The target is an Rha family transcriptional regulator from Escherichia coli, possibly just one domain of it.

Target sequence: MYYVKVCNNEPLTTSADVAQAFSTTNNSIVMAIDALRIPHTAAARHFFKEQRPLEGSDREITIYRMTKDGFTLLMESIDGPGVKDIKLAYIEAFNAINSVLKAEYERMLYNRLYQETKIIRTATEHHRLLTGSDAQWNENSR

The starting minibinder, 79 residues long: MAERLRRLLGLVRSRRLNPHLLEMLAGAALLVFQYEPTDETLAILERFAVALRRQSPDFPPESAEKIEGEIADYKRRKR

Predicted complex (target, then binder):
């Protein structure tokens, strides 16, 4: 759980992963997120709260999932040595994953169009073979 | 994709990072390479693996082995 994961075509990280990166507790990160002074609409777009059972206990723990923008807002509230390196590492990881997601989406659209075009060409060629030169008349009837 | 790998490599070469960050960057590098496995991205991933090993007292060898395995698999498939 040391890296940005993709959920719903968007890379997300967790308060637990961020806590590990900062050598602190998940609760410290959750409290920092809860203390952010941002509009509720922005918070809802960037931070997604989950409750998970704590192993061996009746208690639950709070985990936040957050977008790149959520992480950026959180980083503005945290100071300390090494924060810059953590921020840069996360930014480059988010950007790399986003580049793959964007390219994969574009490839998916291209492949769908290519397959539709290939199916049309194959059907057209099959029709030509079955009907003689009728399907080829546009090429031969100049 | 090569540019993204170069940026990740630059981070690992230019500074010492904790194991959690190294694992995150390794995962991102693998994802980029798996998406676009070319001779260019392979060359960058090879240098990335060397950079990870240079930090190895703090980096789990399993992640470096995974990257090295992908490199070996690409070279095997290139025929």
């Amino acid at each position: 759980m040391y890296y940005v994961k993709v959920c719903n075509n968007e890379p997300l990280t967790t308060s637990a992963d961020v806590a590990q990166a900062f050598s602190t507790t998940n609760n410290s990160i959750v409290m920092a997120i809860d203390a952010l002074r941002i509009p509720h609409t922005a918070a809802a777009r960037h931070f997604f709260k989950e409750q998970r059972p704590l192993e061996g206990s009746d208690r639950e723990i709070t985990i936040y999932r957050m977008t790149k923008d959520g992480f950026t807002l959180l980083m503005e509230s945290i100071d300390g040595p090494g924060v810059k390196d953590i921020k840069l590492a996360y930014i480059e990881a988010f950007n790399a994953i986003n580049s793959v997601l964007k390219a994969e989406y574009e490839r998916m659209l291209y492949n769908r169009l290519y397959q539709e075009t290939k199916i049309i060409r194959t059907a057209t060629e099959h029709h030509r073979l079955l009907t003689g030169s009728d399907a080829q008349w546009n090429e031969n009837s100049r | 994709m090569a540019e993204r790998l170069r940026r990740l490599l630059g981070l690992v070469r230019s500074r010492r990072l904790n194991p959690h960050l190294l694992e995150m960057l390794a995962g991102a590098a693998l994802l980029v390479f798996q998406y676009e496995p070319t001779d260019e991205t392979l060359a960058i991933l090879e240098r990335f693996a060397v950079a990870l090993r240079r930090q190895s007292p703090d980096f789990p060898p399993e992640s470096a082995e995974k990257i090295e395995g992908e490199i070996a698999d690409y070279k095997r498939r290139k025929r």

The site runs along a target helix, from Asp85 past a row of alanines and valine to Glu104, with Gln20, Ala21 and the target's N-terminus alongside. The binder meets it mainly with its first two helices. All structures here are predicted, and every effect on binding is computed from them rather than measured.

## Mutant 1: positions 8 and 24

The binder is changed by mutating leucine 8 to isoleucine and methionine 24 to tyrosine, and the predicted result is impaired binding. In helix 1, Leu8 rests against the target's Glu92, which isoleucine only grazes. In helix 2, tyrosine keeps methionine's contacts with the target's Tyr90 and Ala93 but loses Tyr3 and Ala89. Either loss of packing could be responsible.

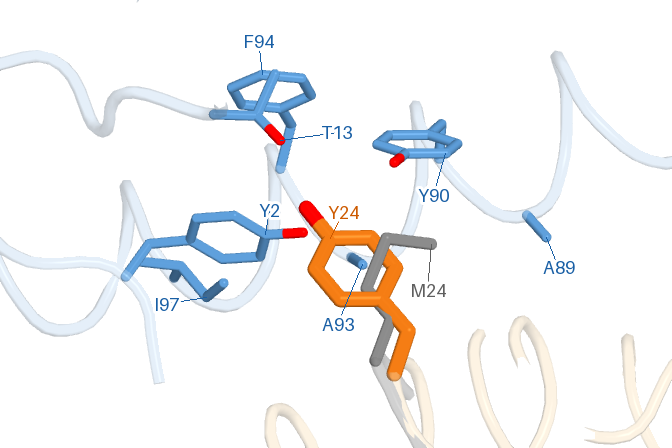
Methionine 24 to tyrosine near the target's Ala89, Tyr90 and Ala93, with the old side chain gray, the new one orange and target residues blue. Throughout, dashed lines are the polar contacts of just the one model drawn; the discussion ignores those that don't recur across predictions.

## Mutant 2: positions 7 and 21

With arginine 7 changed to lysine and leucine 21 to glutamate, the binder is predicted to engage the target far less tightly than the best design so far. No reliable complex emerges. Arg7 forms a salt bridge with the target's Glu92, and Leu21 covers its Ile86 and Ala89. Lysine preserves the charge, so glutamate against that nonpolar patch is the likelier culprit.

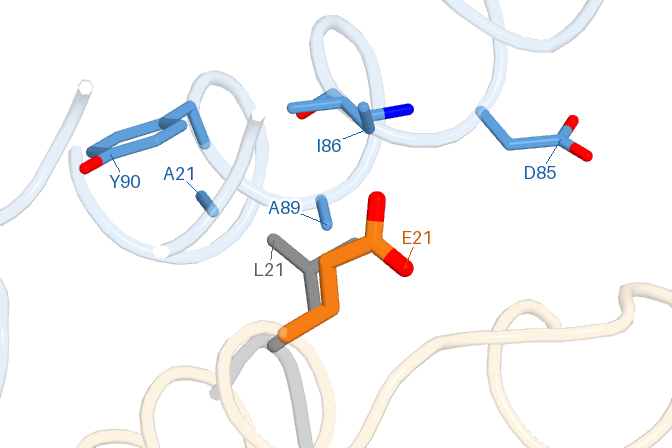
Leucine 21 to glutamate near the target's Asp85, Ile86 and Ala89.

## Mutant 3: positions 31 and 32

Mutating leucine 31 to arginine and valine 32 to leucine will likely make little difference to binding. Arg31 gives up the target's Ile97, keeps Val100 and pairs with Glu104. Leu32 holds the target's Ala96 but loses Val100. The new salt bridge may offset the lost packing, and the starting design stays.

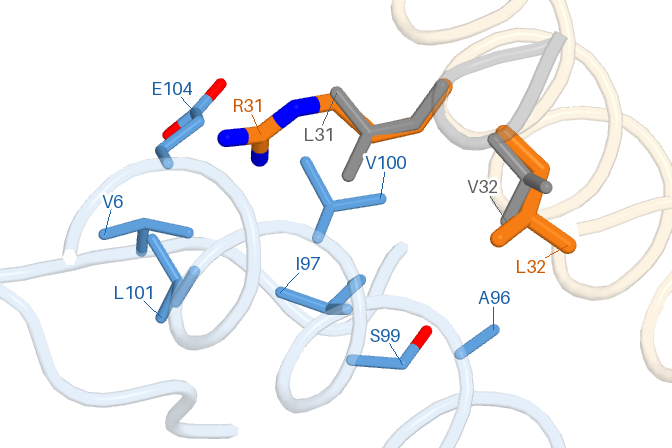
Leucine 31 to arginine and valine 32 to leucine near the target's Ala96, Ile97, Val100 and Glu104.

## Mutant 4: positions 8 and 18

Changing leucine 8 to glutamine and asparagine 18 to valine seems to diminish predicted affinity sharply, leaving no dependable placement. Glutamine makes the contact with the target's Glu92 polar, while valine lacks the amide with which loop residue Asn18 can hydrogen-bond to the backbone of the target's Ala21. The two effects cannot be separated.

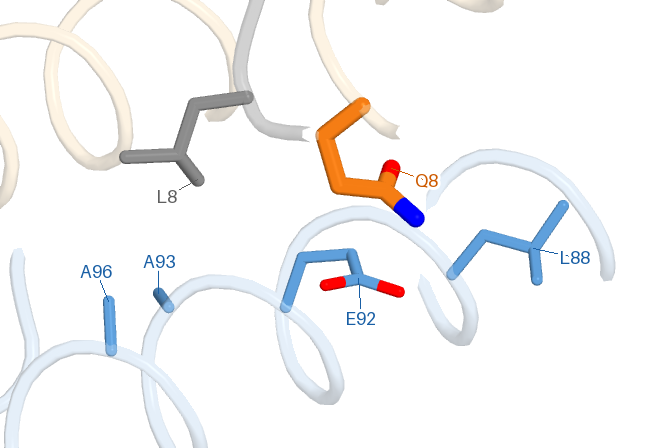
Leucine 8 to glutamine, overlaid on the earlier design's pose, near the target's Leu88, Glu92 and Ala96.

## Mutant 5: positions 4 and 28

Mutating arginine 4 to glutamine and alanine 28 to glutamine should weaken binding in the model. Gln4 keeps the hydrogen bond to the target's Ser99 but no longer lies along Asn95 and Ala96. Gln28 still touches the target's Ala93, and its bulk may push the helices apart, since the binder's Val32 loses the target's Val100.

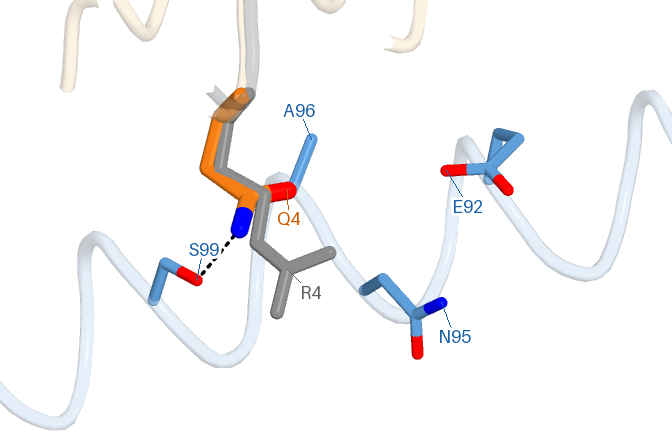
Arginine 4 to glutamine near the target's Asn95, Ala96 and Ser99.

## Mutant 6: positions 21, 34 and 78

The binder takes three mutations, leucine 21 to glutamine, glutamine 34 to alanine and lysine 78 to arginine, and predicted binding is severely impaired. The model cannot settle on a complex. Only Leu21 has steady target contacts beforehand, which suggests that even an uncharged polar group suits the target's Ile86 and Ala89 poorly.

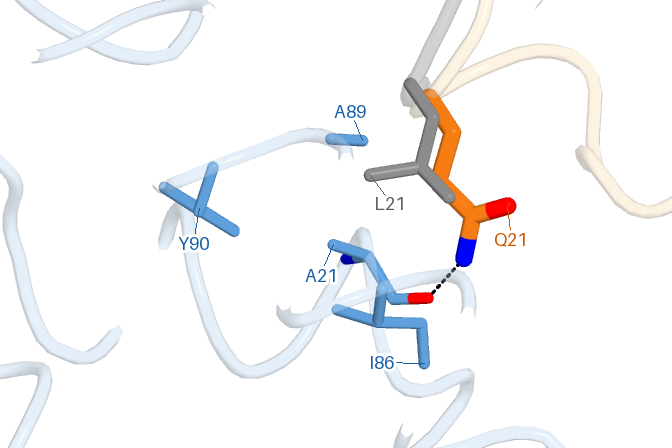
Leucine 21 to glutamine near the target's Ile86, Ala89 and Tyr90.

## Mutant 7: positions 21, 31 and 35

The binder bearing leucine 21 to isoleucine, leucine 31 to tryptophan and tyrosine 35 to arginine is predicted to engage the target far more tightly. Ile21 keeps the target's Ile86 and Ala89 and adds Asp85. Trp31 spreads beyond the target's Ile97 and Val100 to Val6 and Leu101. Arg35 keeps the target's Val100 and trades tyrosine's packing around Glu104 for a salt bridge to it. Wider nonpolar coverage and charge pairing plausibly both help, though no mutation is isolated. This becomes the best design so far.

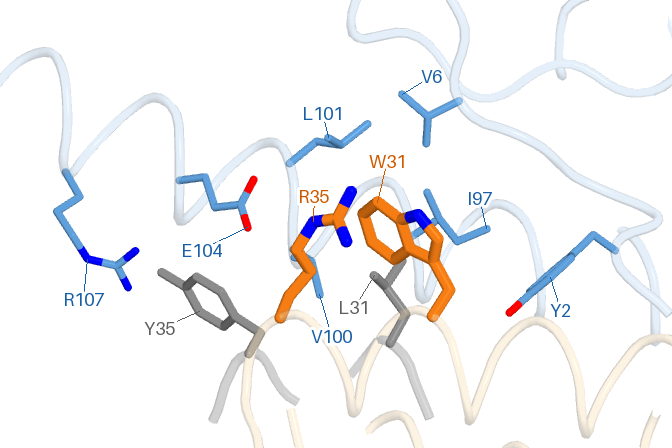
Tyrosine 35 to arginine and leucine 31 to tryptophan near the target's Val6, Ile97, Val100, Leu101 and Glu104.

## Mutant 8: positions 4 and 66

Given arginine 4 to leucine and lysine 66 to glutamate, the binder will likely bind much worse, and its predicted placement is unreliable. Leucine cannot keep the salt bridge that Arg4 now makes with the target's Glu92. Lys66, in helix 4, only brushes the target's Met1 and Tyr2, but its charge is reversed. Either change could matter.

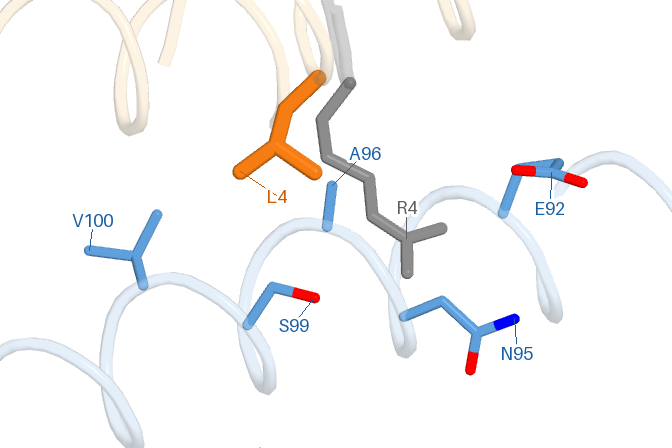
Arginine 4 to leucine near the target's Glu92, Asn95, Ala96 and Ser99.

## Mutant 9: positions 8 and 66

Mutating leucine 8 to tryptophan and lysine 66 to valine appears to cut predicted affinity steeply, with no convincing complex. Leu8 lies against the target's Glu92 and Ala96, where tryptophan may not fit. Lys66 is replaced here too, so its loss remains a suspect.

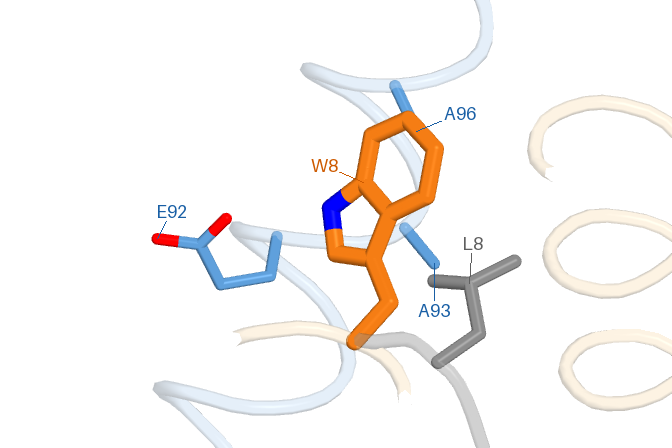
Leucine 8 to tryptophan near the target's Glu92, Ala93 and Ala96.

## Mutant 10: positions 4 and 24

Changing arginine 4 to leucine and methionine 24 to isoleucine is expected to tighten binding. Leu4 gives up the salt bridge and touches only the target's Ser99. Ile24 keeps methionine's contacts with the target's Tyr3, Ala89 and Tyr90, and the binder's Leu30 reaches the target's Tyr2. These contacts do not clearly explain the gain. Both mutations are carried forward, and the tolerance of Leu4 shifts suspicion in mutant 8 toward Glu66.

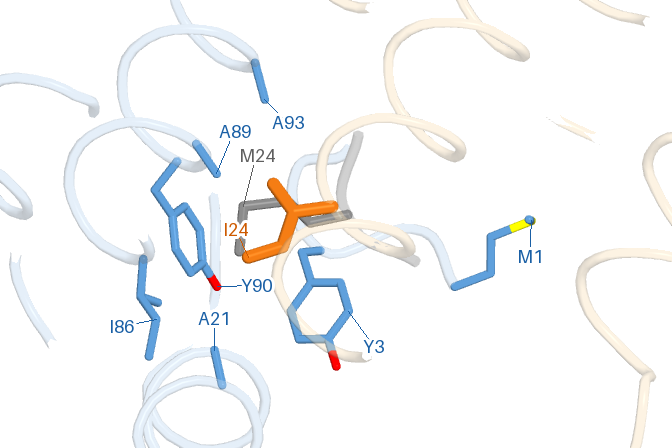
Methionine 24 to isoleucine near the target's Tyr3, Ala89 and Tyr90.

## Mutant 11: positions 21 and 27

The mutations are isoleucine 21 to aspartate and glycine 27 to alanine, and a large predicted loss of binding follows. No trustworthy pose remains. Aspartate would bring a negative charge against the target's Ile86 and Ala89, beside its Asp85. Gly27 skims the target's Met1 and Tyr2, so an added methyl group might also crowd them.

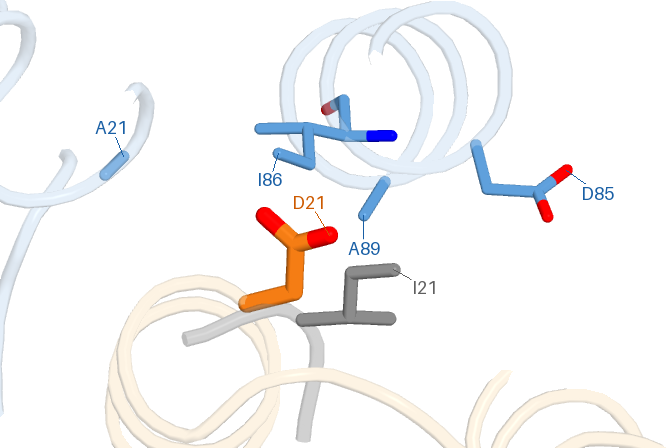
Isoleucine 21 to aspartate, overlaid on the earlier design's pose, near the target's Asp85, Ile86 and Ala89.

## Mutant 12: positions 31 and 36

With tryptophan 31 changed to phenylalanine and glutamate 36 to isoleucine, predicted binding is about as tight as in the best design so far. Phe31 loses the target's Leu101 but still covers Val6, Ile97 and Val100, so a smaller ring seems sufficient. Loop residue 36 exchanges a salt bridge with the target's Arg107 for a glancing contact with Val100. Neither mutation is kept.

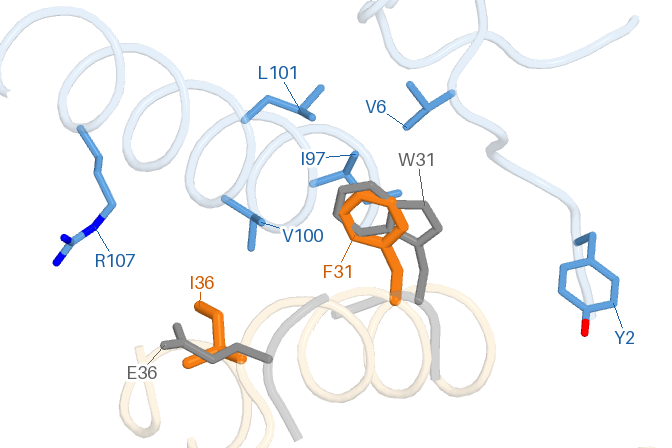
Tryptophan 31 to phenylalanine and glutamate 36 to isoleucine near the target's Val6, Ile97, Val100 and Arg107.

## Mutant 13: positions 28 and 35

If alanine 28 goes to leucine and arginine 35 to lysine, the binder will likely bind far worse, and the model cannot place it with confidence. Ala28 sits directly against the target's Ala93, probably leaving little room for leucine. Lysine could in principle still pair with the target's Glu104, although its shorter reach may contribute.

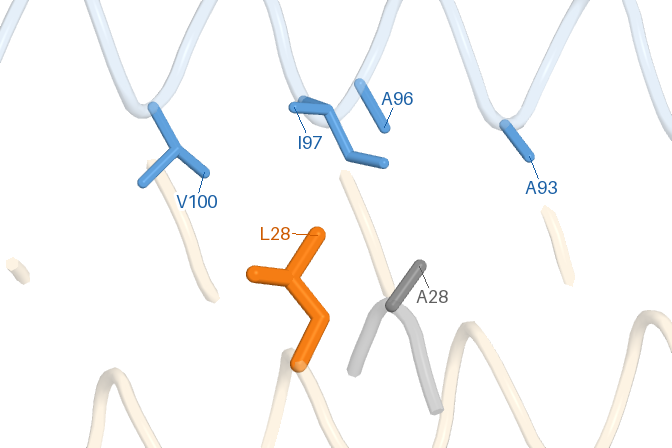
Alanine 28 to leucine near the target's Ala93, Ala96 and Ile97.

## Mutant 14: positions 21 and 34

Mutating isoleucine 21 to methionine and glutamine 34 to isoleucine seems to leave predicted affinity intact. Met21 keeps the target's Asp85 and Ala89, while the binder's Asn18 takes over Ile86. Residue 34 only grazes the target's Tyr2 either way. Position 21 apparently accepts several nonpolar shapes, but the best design so far is unchanged.

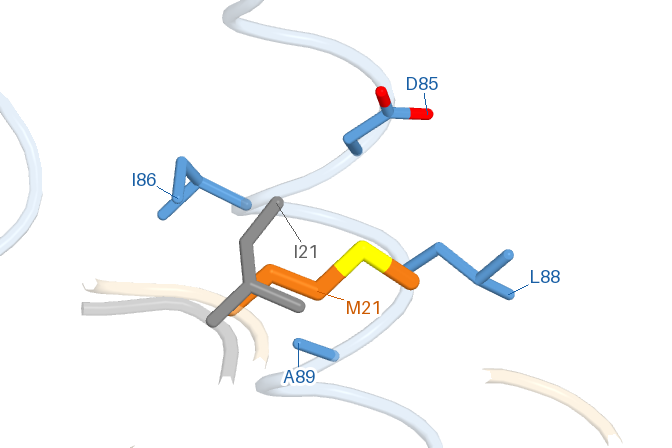
Isoleucine 21 to methionine near the target's Asp85, Ile86 and Ala89.

## Mutant 15: positions 12 and 15

Changing valine 12 to lysine and arginine 15 to glycine should make modelled binding tighter. Neither position touches the target steadily before or after, as loop residue Arg15 has already lost its initial salt bridge to the target's Asp85. The effect may be indirect, with glycine letting helix 1 resettle: the binder's Leu4 moves from the target's Ser99 to Glu92 and Ala96, and its Arg7 gains the target's Leu88. Both mutations are kept.

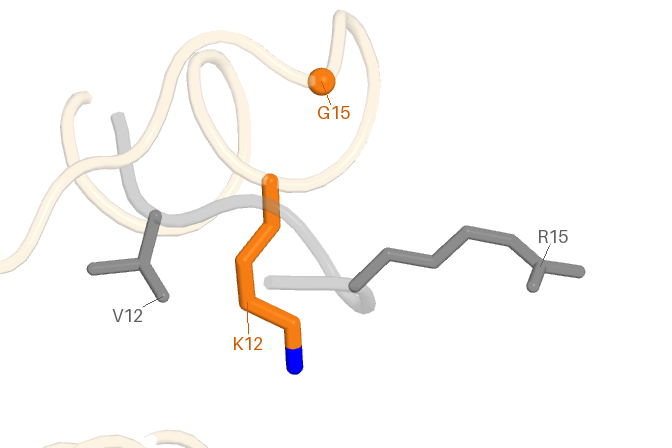
Valine 12 to lysine and arginine 15 to glycine, with the old binder overlaid on the new pose and no target residue close enough to draw.

## Mutant 16: positions 3 and 4

The binder is changed by glutamate 3 to glutamine and leucine 4 to glutamine, and the prediction is weaker binding. Residue 3 loses a faint contact with the target's Glu92, and Gln4 keeps Ala96 but loses Glu92. The binder's Arg7 and Leu11 also lose packing contacts, suggesting that helix 1 loosens.

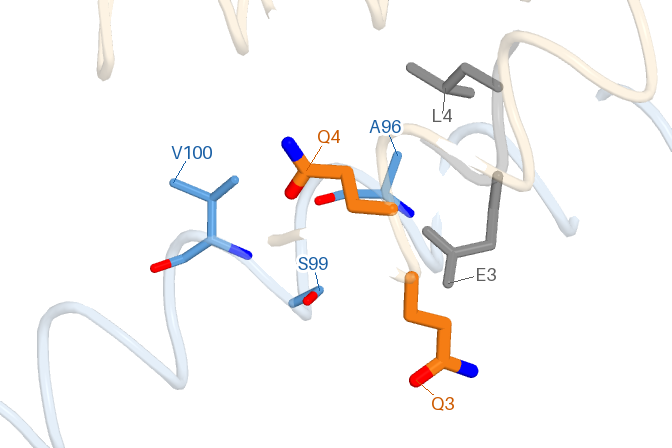
Leucine 4 to glutamine and glutamate 3 to glutamine, with the old binder overlaid on the new pose, near the target's Ala96, Ser99 and Val100.

## The resulting design

The best design overall is mutant 15, which includes the mutations of mutants 7 and 10. It is predicted to bind far better than the start, through a confidently modelled interface.

Final sequence: MAELLRRLLGLKRSGRLNPHILEILAGAALWVFQREPTDETLAILERFAVALRRQSPDFPPESAEKIEGEIADYKRRKR

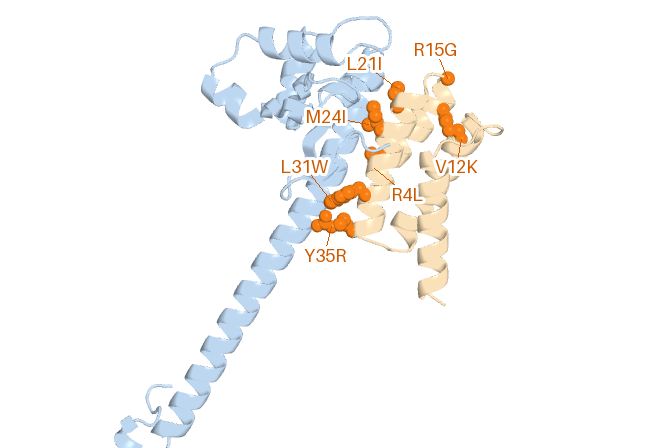
The whole final complex, with the target pale blue, the binder pale orange and side chains that differ from the start as orange spheres.

## What this target wants

The predictions favor a nonpolar stripe along binder helix 2, though every mutation was tested alongside others. Use isoleucine or methionine at 21 against the target's Ala89, isoleucine at 24 against its Tyr3 and Tyr90, and a small alanine at 28 facing its Ala93. An aromatic ring at 31 covers the target's Val6, Ile97 and Val100, with binder Val32 meeting the target's Ala96 and Val100.

Around this stripe, the favored design pairs binder Arg7, Arg16 and Arg35 with the target's Glu92, Asp85 and Glu104, respectively. It also has leucine at 4 and 8, Lys12 with Gly15, and Lys66 against the target's Met1.

Above all, avoid polar or acidic residues at 21. Larger side chains at 28, glutamine at 4, and replacements for Leu8 or Lys66 also appear only in mutants predicted to bind worse.